Biochemist: The target is 6-carboxy-5,6,7,8-tetrahydropterin synthase, with this sequence: MFTCQKTYTDVPFAHRQHRHDGHCALIHGHNWSLTFEFGCEQLDDCGFVVDFGKLGQIKRWIGDNLDHACVFNEDDPMLPHFRELKDPSGEPVLKCHVMESCSSEGVAQHLFEVVTPIIAELTGGRAHLLSVKVDEDARNSASYRATSNELR

The starting minibinder is: GDDDEASEKRKEMGKELLERAFEEVKKFAKPAAKVRKKRRSGESEPSEDEAAEAVKFLIGAVLIERALRRRRDALGKDAEKYEERLREYEEAAR

This is the structural model for those sequences.
């Protein structure tokens, strides 16, 4: 199997764990780095796993959904209130994005679910996403790796 | 019982979440079909904006499928209804 990686640095977004009994229950943010590992059994005609110049839909999705966002658990009881926060001009104050779990581990899994179809469509199924690593900062990270069922 | 009440609440939450996600894939099923038709014919290339709409459909469909898998027990027999609805949008997007 051949592999390659793409890292997107400096992606600011906030999150919170509403079930936490400490400071993680407050909305707080990081300057995240997101690393995607791709794999294939057969290289393309240029000898690539994926062409890094053709990953634009990943970058676009990150910009549209995570950049400057507030990410919440889908069962966060405050979510209806967050969606309705407006500034005096009537504009939303929060760019809300929702996922099953917004811990660093949950973000990694969500990104795995999002990027997998992008790669399958881009490569006609020749290449696939192997893993996602998210870095909150230089010291703390979490990963989600494809299971055997997800690679079939 | 208490277990029955908790199960019914999870079922109701799952239905609300799925309805919101289905509104997204509904918007993009026909745009995705258009992109796929262009690619099959080779007559023209989809624009970057057209490709992004097709990607929104693909992402939405995967997210719904995974949500259904995770919530199948809580949804009970309504899970088949949602699975059939997803298949209908996937067919419309071909």
């Amino acid at each position: 199997m051949f592999t390659c990686q793409k890292t997107y640095t400096d992606v600011p977004f906030a999150h919170r764990q509403h079930r936490h009994d400490g400071h993680c229950a407050l909305i707080h943010g990081h300057n995240w780095s997101l690393t995607f590992e791709f794999g294939c059994e057969q290289l393309d005609d240029c000898g690539f796993v994926v062409d890094f110049g053709k990953l634009g839909q990943i970058k676009r999705w990150i910009g549209d959904n995570l950049d400057h966002a507030c990410v919440f658990n889908e069962d966060d009881p405050m979510l209806p209130h967050f969606r309705e926060l407006k500034d005096p001009s009537g504009e939303p104050v929060l760019k809300c994005h929702v996922m099953e779990s917004c811990s660093s581990e949950g973000v990694a899994q969500h990104l795995f679910e999002v990027v997998t179809p992008i790669i399958a469509e881009l490569t006609g199924g020749r290449a696939h996403l192997l893993s996602v690593k998210v870095d909150e900062d230089a010291r703390n990270s979490a990963s989600y790796r494809a299971t055997s069922n997800e690679l079939r | 019982g208490d277990d029955d009440e908790a199960s019914e609440k999870r079922k109701e939450m799952g239905k609300e979440l799925l309805e919101r996600a289905f509104e997204e894939v509904k918007k993009f099923a026909k745009p995705a079909a258009k992109v796929r038709k262009k690619r099959r014919s080779g007559e023209s290339e989809p624009s970057e904006d057209e490709a992004a709409e097709a990607v929104k459909f693909l992402i939405g469909a995967v997210l719904i499928e995974r949500a259904l898998r995770r919530r199948r027990d809580a949804l009970g027999k309504d899970a088949e209804k949602y699975e059939e609805r997803l298949r209908e949008y996937e067919e419309a997007a071909r």

Structural biologist: Every structure and binding outcome here comes from computation, with nothing measured.

Biochemist: The first step makes the binder mutations R36->I and A51->P. How should that variant rank against the starting sequence?

Structural biologist: Far below it in predicted binding. R36, on the binder's first helix, loses its salt bridge to target E121. Proline replaces an alanine that grazes target Q57 and may distort the second helix, where D49 and A52 both let go of target R60. Either mutation could be responsible.

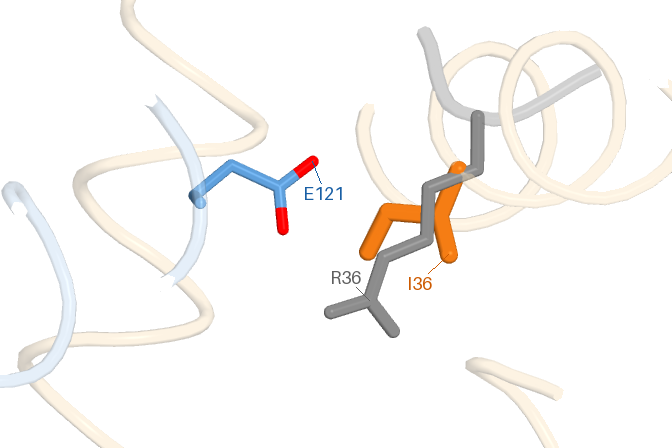
R36->I beside target E121, with the old side chain gray, the new one orange and the target blue. These views use one predicted model apiece and draw its polar contacts as dashes; some don't hold up in repeat predictions, and the text doesn't count them.

Biochemist: Does D49->S compromise recognition of the target?

Structural biologist: Yes, predicted recognition suffers. D49 forms a salt bridge with target R60, while the short, neutral serine finds no lasting partner. Binder V55 gains contact with target E121, but A52 slips off R60, so the charge pair probably helps seat this end of the helix.

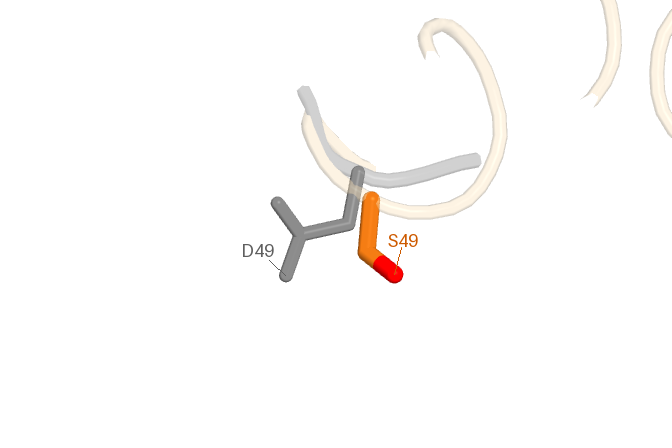
D49->S, with the old binder laid onto the new pose and no target residue close enough to draw.

Biochemist: Is D49->F harmful or helpful?

Structural biologist: Very harmful, by the prediction. Phenylalanine removes the charge that pairs with target R60 and adds bulk. No reliable bound arrangement emerges, so I can't say what the ring would touch.

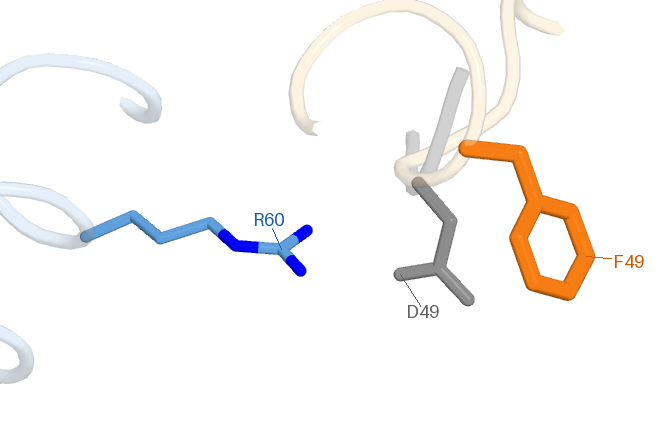
D49->F near target R60, with the variant laid onto the earlier design's pose.

Biochemist: Tell me what I59->Y with V62->W does to affinity.

Structural biologist: The pair lowers predicted affinity. In the second helix, I59 rests against target W61, V114 and I118, and V62 against target E113 and P117. Tyrosine instead meets E113 and P117, and tryptophan only E113. The binder shifts, gaining some contacts but pulling its M13 and L17 off target D75 and E74. Together, the rings seem too large for this surface.

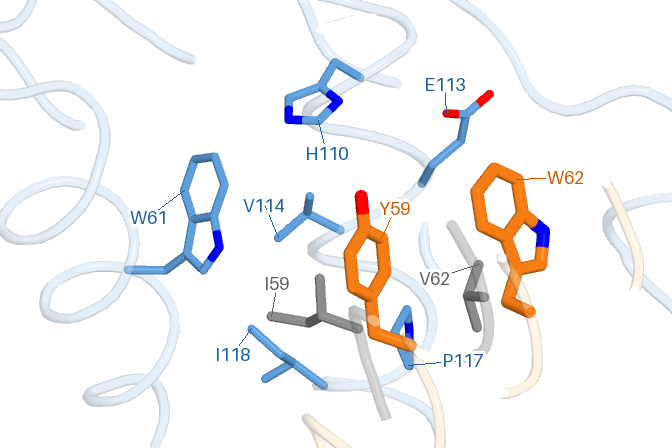
I59->Y and V62->W with target W61, H110, E113, V114, P117 and I118.

Biochemist: Where should A21->Y rank?

Structural biologist: Above the starting sequence in predicted binding, so it becomes the parent sequence. A21, in the first helix, has no lasting contact, whereas tyrosine just reaches target E74 and V98. Binder R20 also settles against target R83. The longer side chain may fill spare room at the interface's edge, though such light contacts explain little.

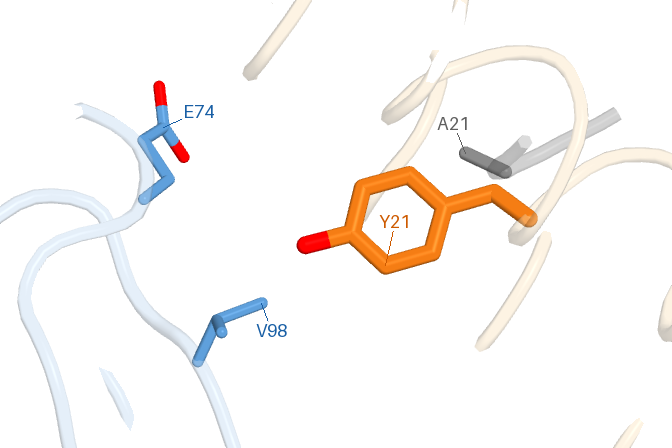
A21->Y with target E74 and V98.

Biochemist: Do R39->N and E48->D together compromise recognition?

Structural biologist: Yes, in the prediction they do. Asparagine gives up the first helix's salt bridge from R39 to target E121. In the second helix, a hydrogen bond involving backbone switches from target Q57 to R60 when E48 becomes aspartate. Binder A51 and A52 engage Q57, but R20 leaves target R83 and I59 leaves target I118. I suspect the lost charge, though this step can't separate the mutations.

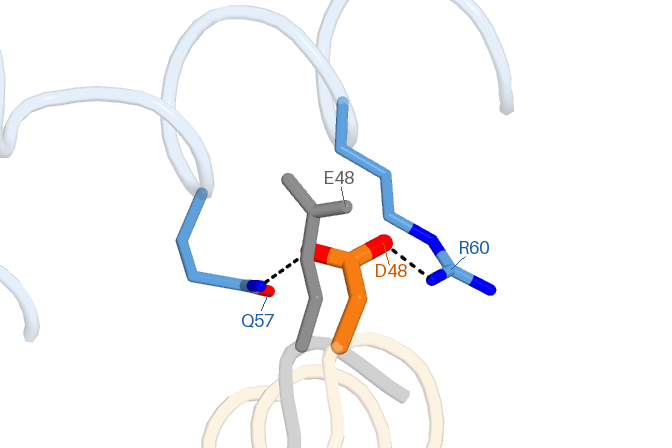
E48->D with target Q57 and R60.

Biochemist: Does R66->Y help or harm?

Structural biologist: It is predicted to do great harm. R66, on the second helix, both lies against target E113 and forms a salt bridge with it. Tyrosine keeps only the packing. Binder R70 swaps target E74 for E113, R71 picks up target E100, and binder R20 and E48 lose contacts. This acidic patch apparently wants a positive charge at 66.

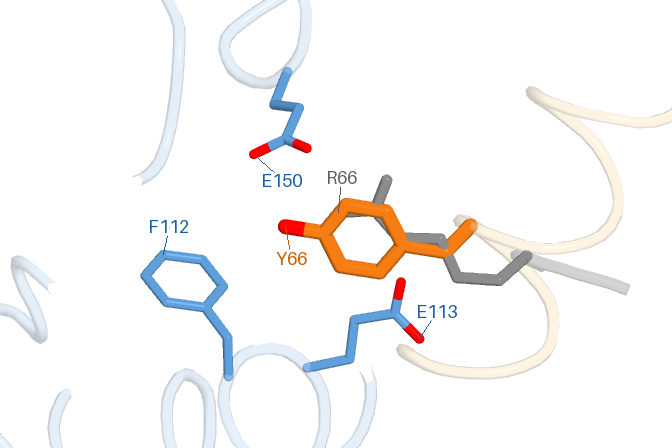
R66->Y with target F112, E113 and E150.

Biochemist: What does D49->M do to affinity?

Structural biologist: It sharply lowers predicted affinity. Methionine makes no lasting contact in place of the salt bridge to target R60, and binder I59 comes away from target W61. Small polar, aromatic and flexible hydrophobic replacements all fare worse here, which points to the negative charge as what matters.

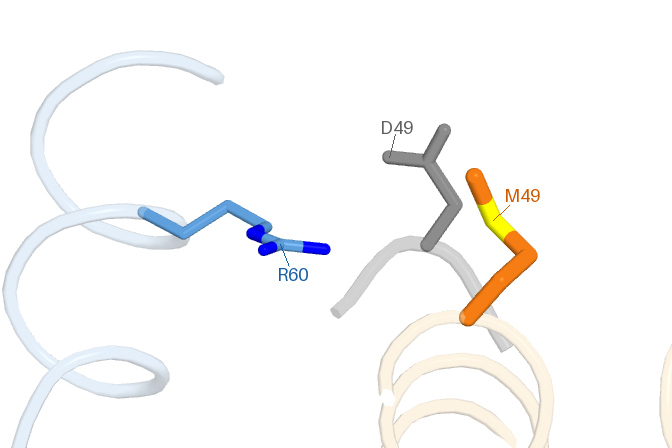
D49->M with target R60.

Biochemist: How should R20->Y rank against the parent sequence?

Structural biologist: Far below it, according to the prediction. R20, in the first helix, lies against target R83 despite their like charges, and tyrosine loses that contact. Binder R70 again trades target E74 for E113, while R71 gains target E100. Arginines can stack, which might be useful here, but the contacts don't fully explain so large a drop.

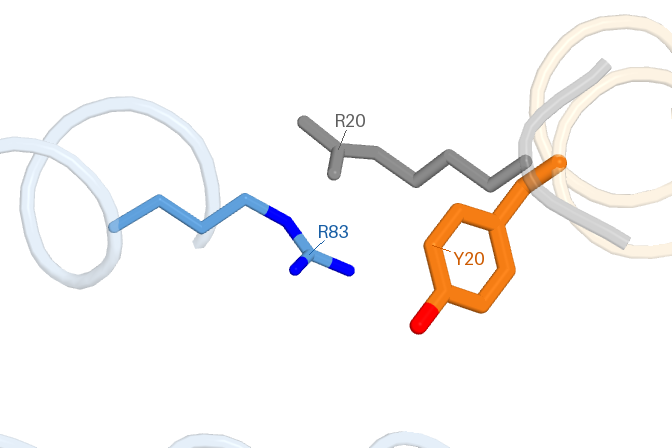
R20->Y with target R83.

Biochemist: Does R39->L compromise recognition?

Structural biologist: Yes, predicted recognition falls severely. Leucine cannot replace the salt bridge to target E121 and holds on to nothing. Binder I59 also loses target I118, and R70 loses target E74. This mutation stands alone, so it supports the suspicion that the arginine at 39 matters.

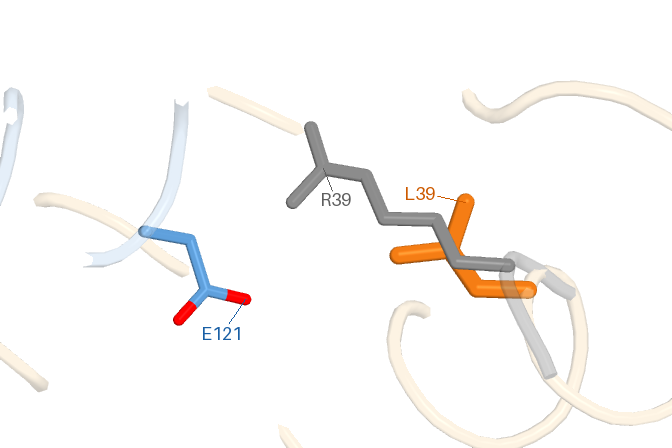
R39->L with target E121.

Biochemist: Is A52->P harmful or helpful?

Structural biologist: Very harmful, the prediction suggests. A52 sits against target R60, and with proline there no trustworthy complex emerges. Proline lacks the backbone NH that a helix needs for hydrogen bonding, so it plausibly disturbs the stretch facing R60.

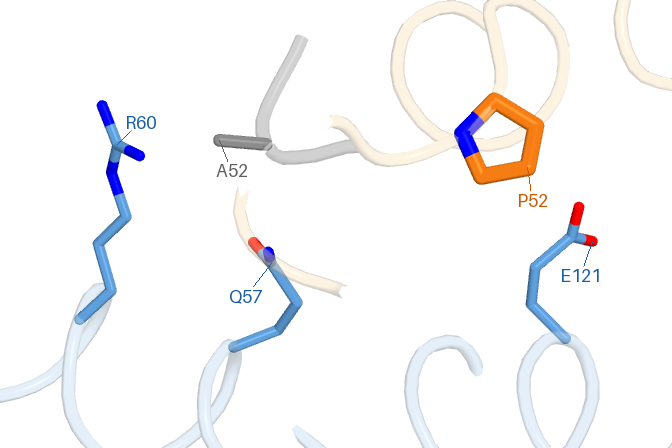
A52->P with target Q57, R60 and E121, the variant laid onto the earlier design's pose.

Biochemist: Tell me what I59->V does to affinity.

Structural biologist: It raises predicted affinity, and this variant becomes the parent sequence. Isoleucine touches target W61, V114 and I118, while valine's clear contact is with V114. Meanwhile binder A51 meets target Q57, and A52 gains a hydrogen bond to it involving backbone. Trimming one carbon may let the helix sit more snugly while staying hydrophobic.

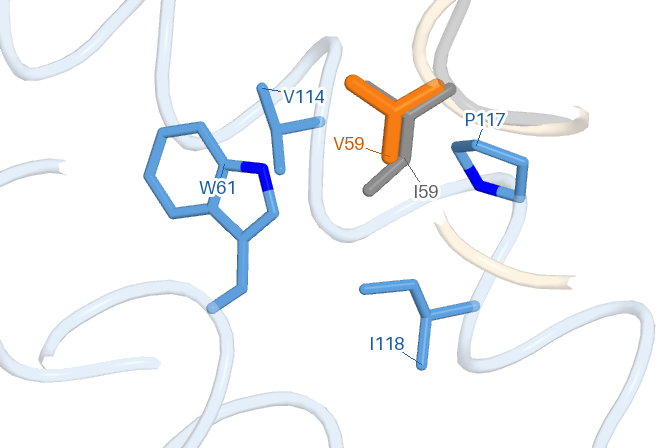
I59->V with target W61, V114, P117 and I118.

Biochemist: Where should R36->E rank?

Structural biologist: Below the parent sequence in predicted binding. The salt bridge to target E121 gives way to neighbouring negative charges, which should repel. Binder R39 now leans against E121, apparently without making up the loss.

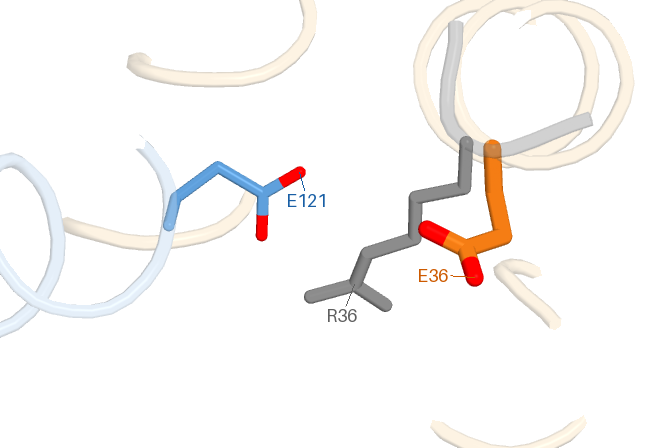
R36->E with target E121.

Biochemist: Does D4->P compromise recognition?

Structural biologist: No, predicted recognition is about the same, and the parent sequence stays. Position 4 is in a loop near the binder's N terminus, where neither residue holds on to the target. Proline is probably tolerated because it interrupts no contacting helix.

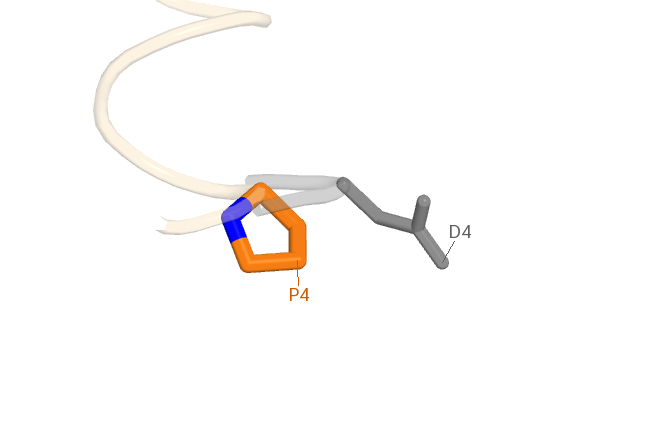
D4->P, with no target residue close enough to draw.

Biochemist: Is A51->F with V55->T helpful or harmful?

Structural biologist: Harmful, as modelled. Phenylalanine keeps alanine's contact with target Q57, while threonine keeps valine's contact with target I118 but loses Q57. Binder L58 gains target P117, but E48 loses its hydrogen bonds to target Q57 and R60, and V62 leaves target E113. Added bulk at 51 or added polarity at 55 could each unsettle the second helix.

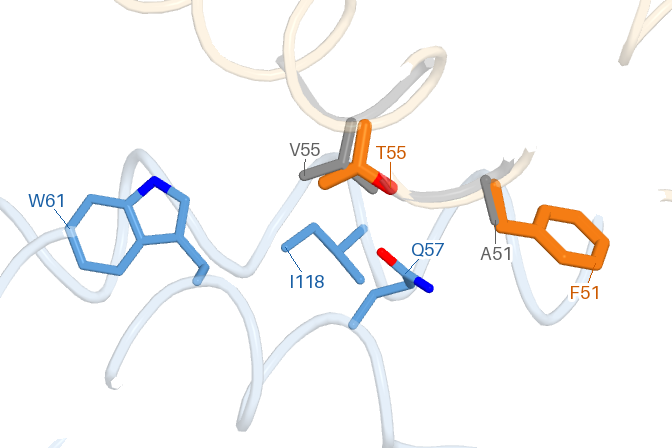
V55->T and A51->F with target Q57, W61 and I118.

Biochemist: What do V62->A and R71->Y do to affinity?

Structural biologist: They raise predicted affinity, and both enter the parent sequence. Alanine stays against target P117 but gives up valine's contact with target E113. Further along the second helix, tyrosine replaces R71's salt bridge to target E74 with a hydrogen bond and packing against that residue. Binder R66 gains salt bridges to target E74 and E100. The pair may give R66 better access to those acids, but neither mutation can take the credit alone.

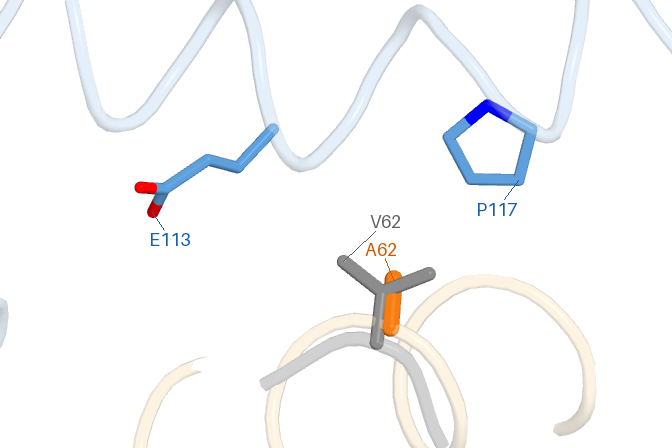
V62->A with target E113 and P117.

Biochemist: How should L63->Q rank?

Structural biologist: About level with the parent sequence in predicted binding, so leucine stays. In the second helix, L63 rests on target H110, whereas glutamine hydrogen bonds to target E113. Binder V59 also loses the contact it has with target I118 in the current parent. The polar gain seems to offset the lost packing.

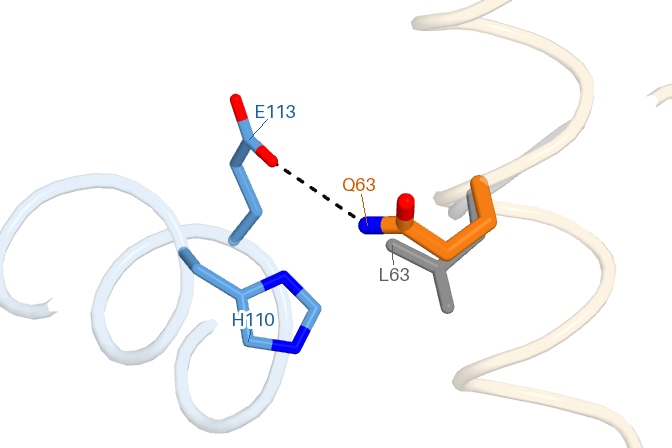
L63->Q with target H110 and E113.

Biochemist: Which design is best overall?

Structural biologist: The one carrying A21->Y, I59->V, V62->A and R71->Y. It is predicted to bind far better than the start, with a confidently modelled interface. Its sequence is: GDDDEASEKRKEMGKELLERYFEEVKKFAKPAAKVRKKRRSGESEPSEDEAAEAVKFLVGAALIERALRRYRDALGKDAEKYEERLREYEEAAR

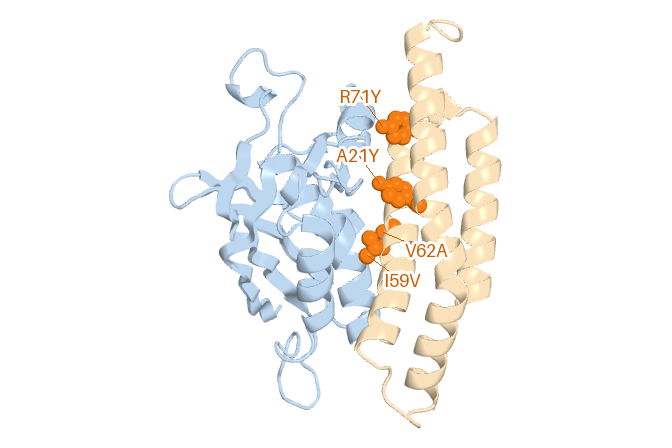
The final complex, with the target pale blue, the binder pale orange and side chains that differ from the start as orange spheres.

Biochemist: So what does this target want from a binder?

Structural biologist: The predictions favor a compact, nonpolar helical face flanked by matched charges. In the middle, binder V55, V59 and A62 cover target I118, V114 and P117, and binder position 63 accepts leucine or glutamine. On one side, they favor aspartate at binder 49 for target R60, alanines at binder 51 and 52 near target Q57 and R60, and arginines at binder 36 and 39 near target E121.

On the other side, binder R66 and R70 pair with the acidic patch around target E74 and E100, with binder M13 and L17 resting on target D75 and E74. The predictions also favor keeping arginine at binder 20 and placing tyrosine at 21, and tyrosine at 71 when paired with alanine at 62. They disfavor removing or reversing the charges at binder 20, 36, 39, 49 and 66, crowding 59 and 62 together with large rings, and putting proline into the helix that faces target R60.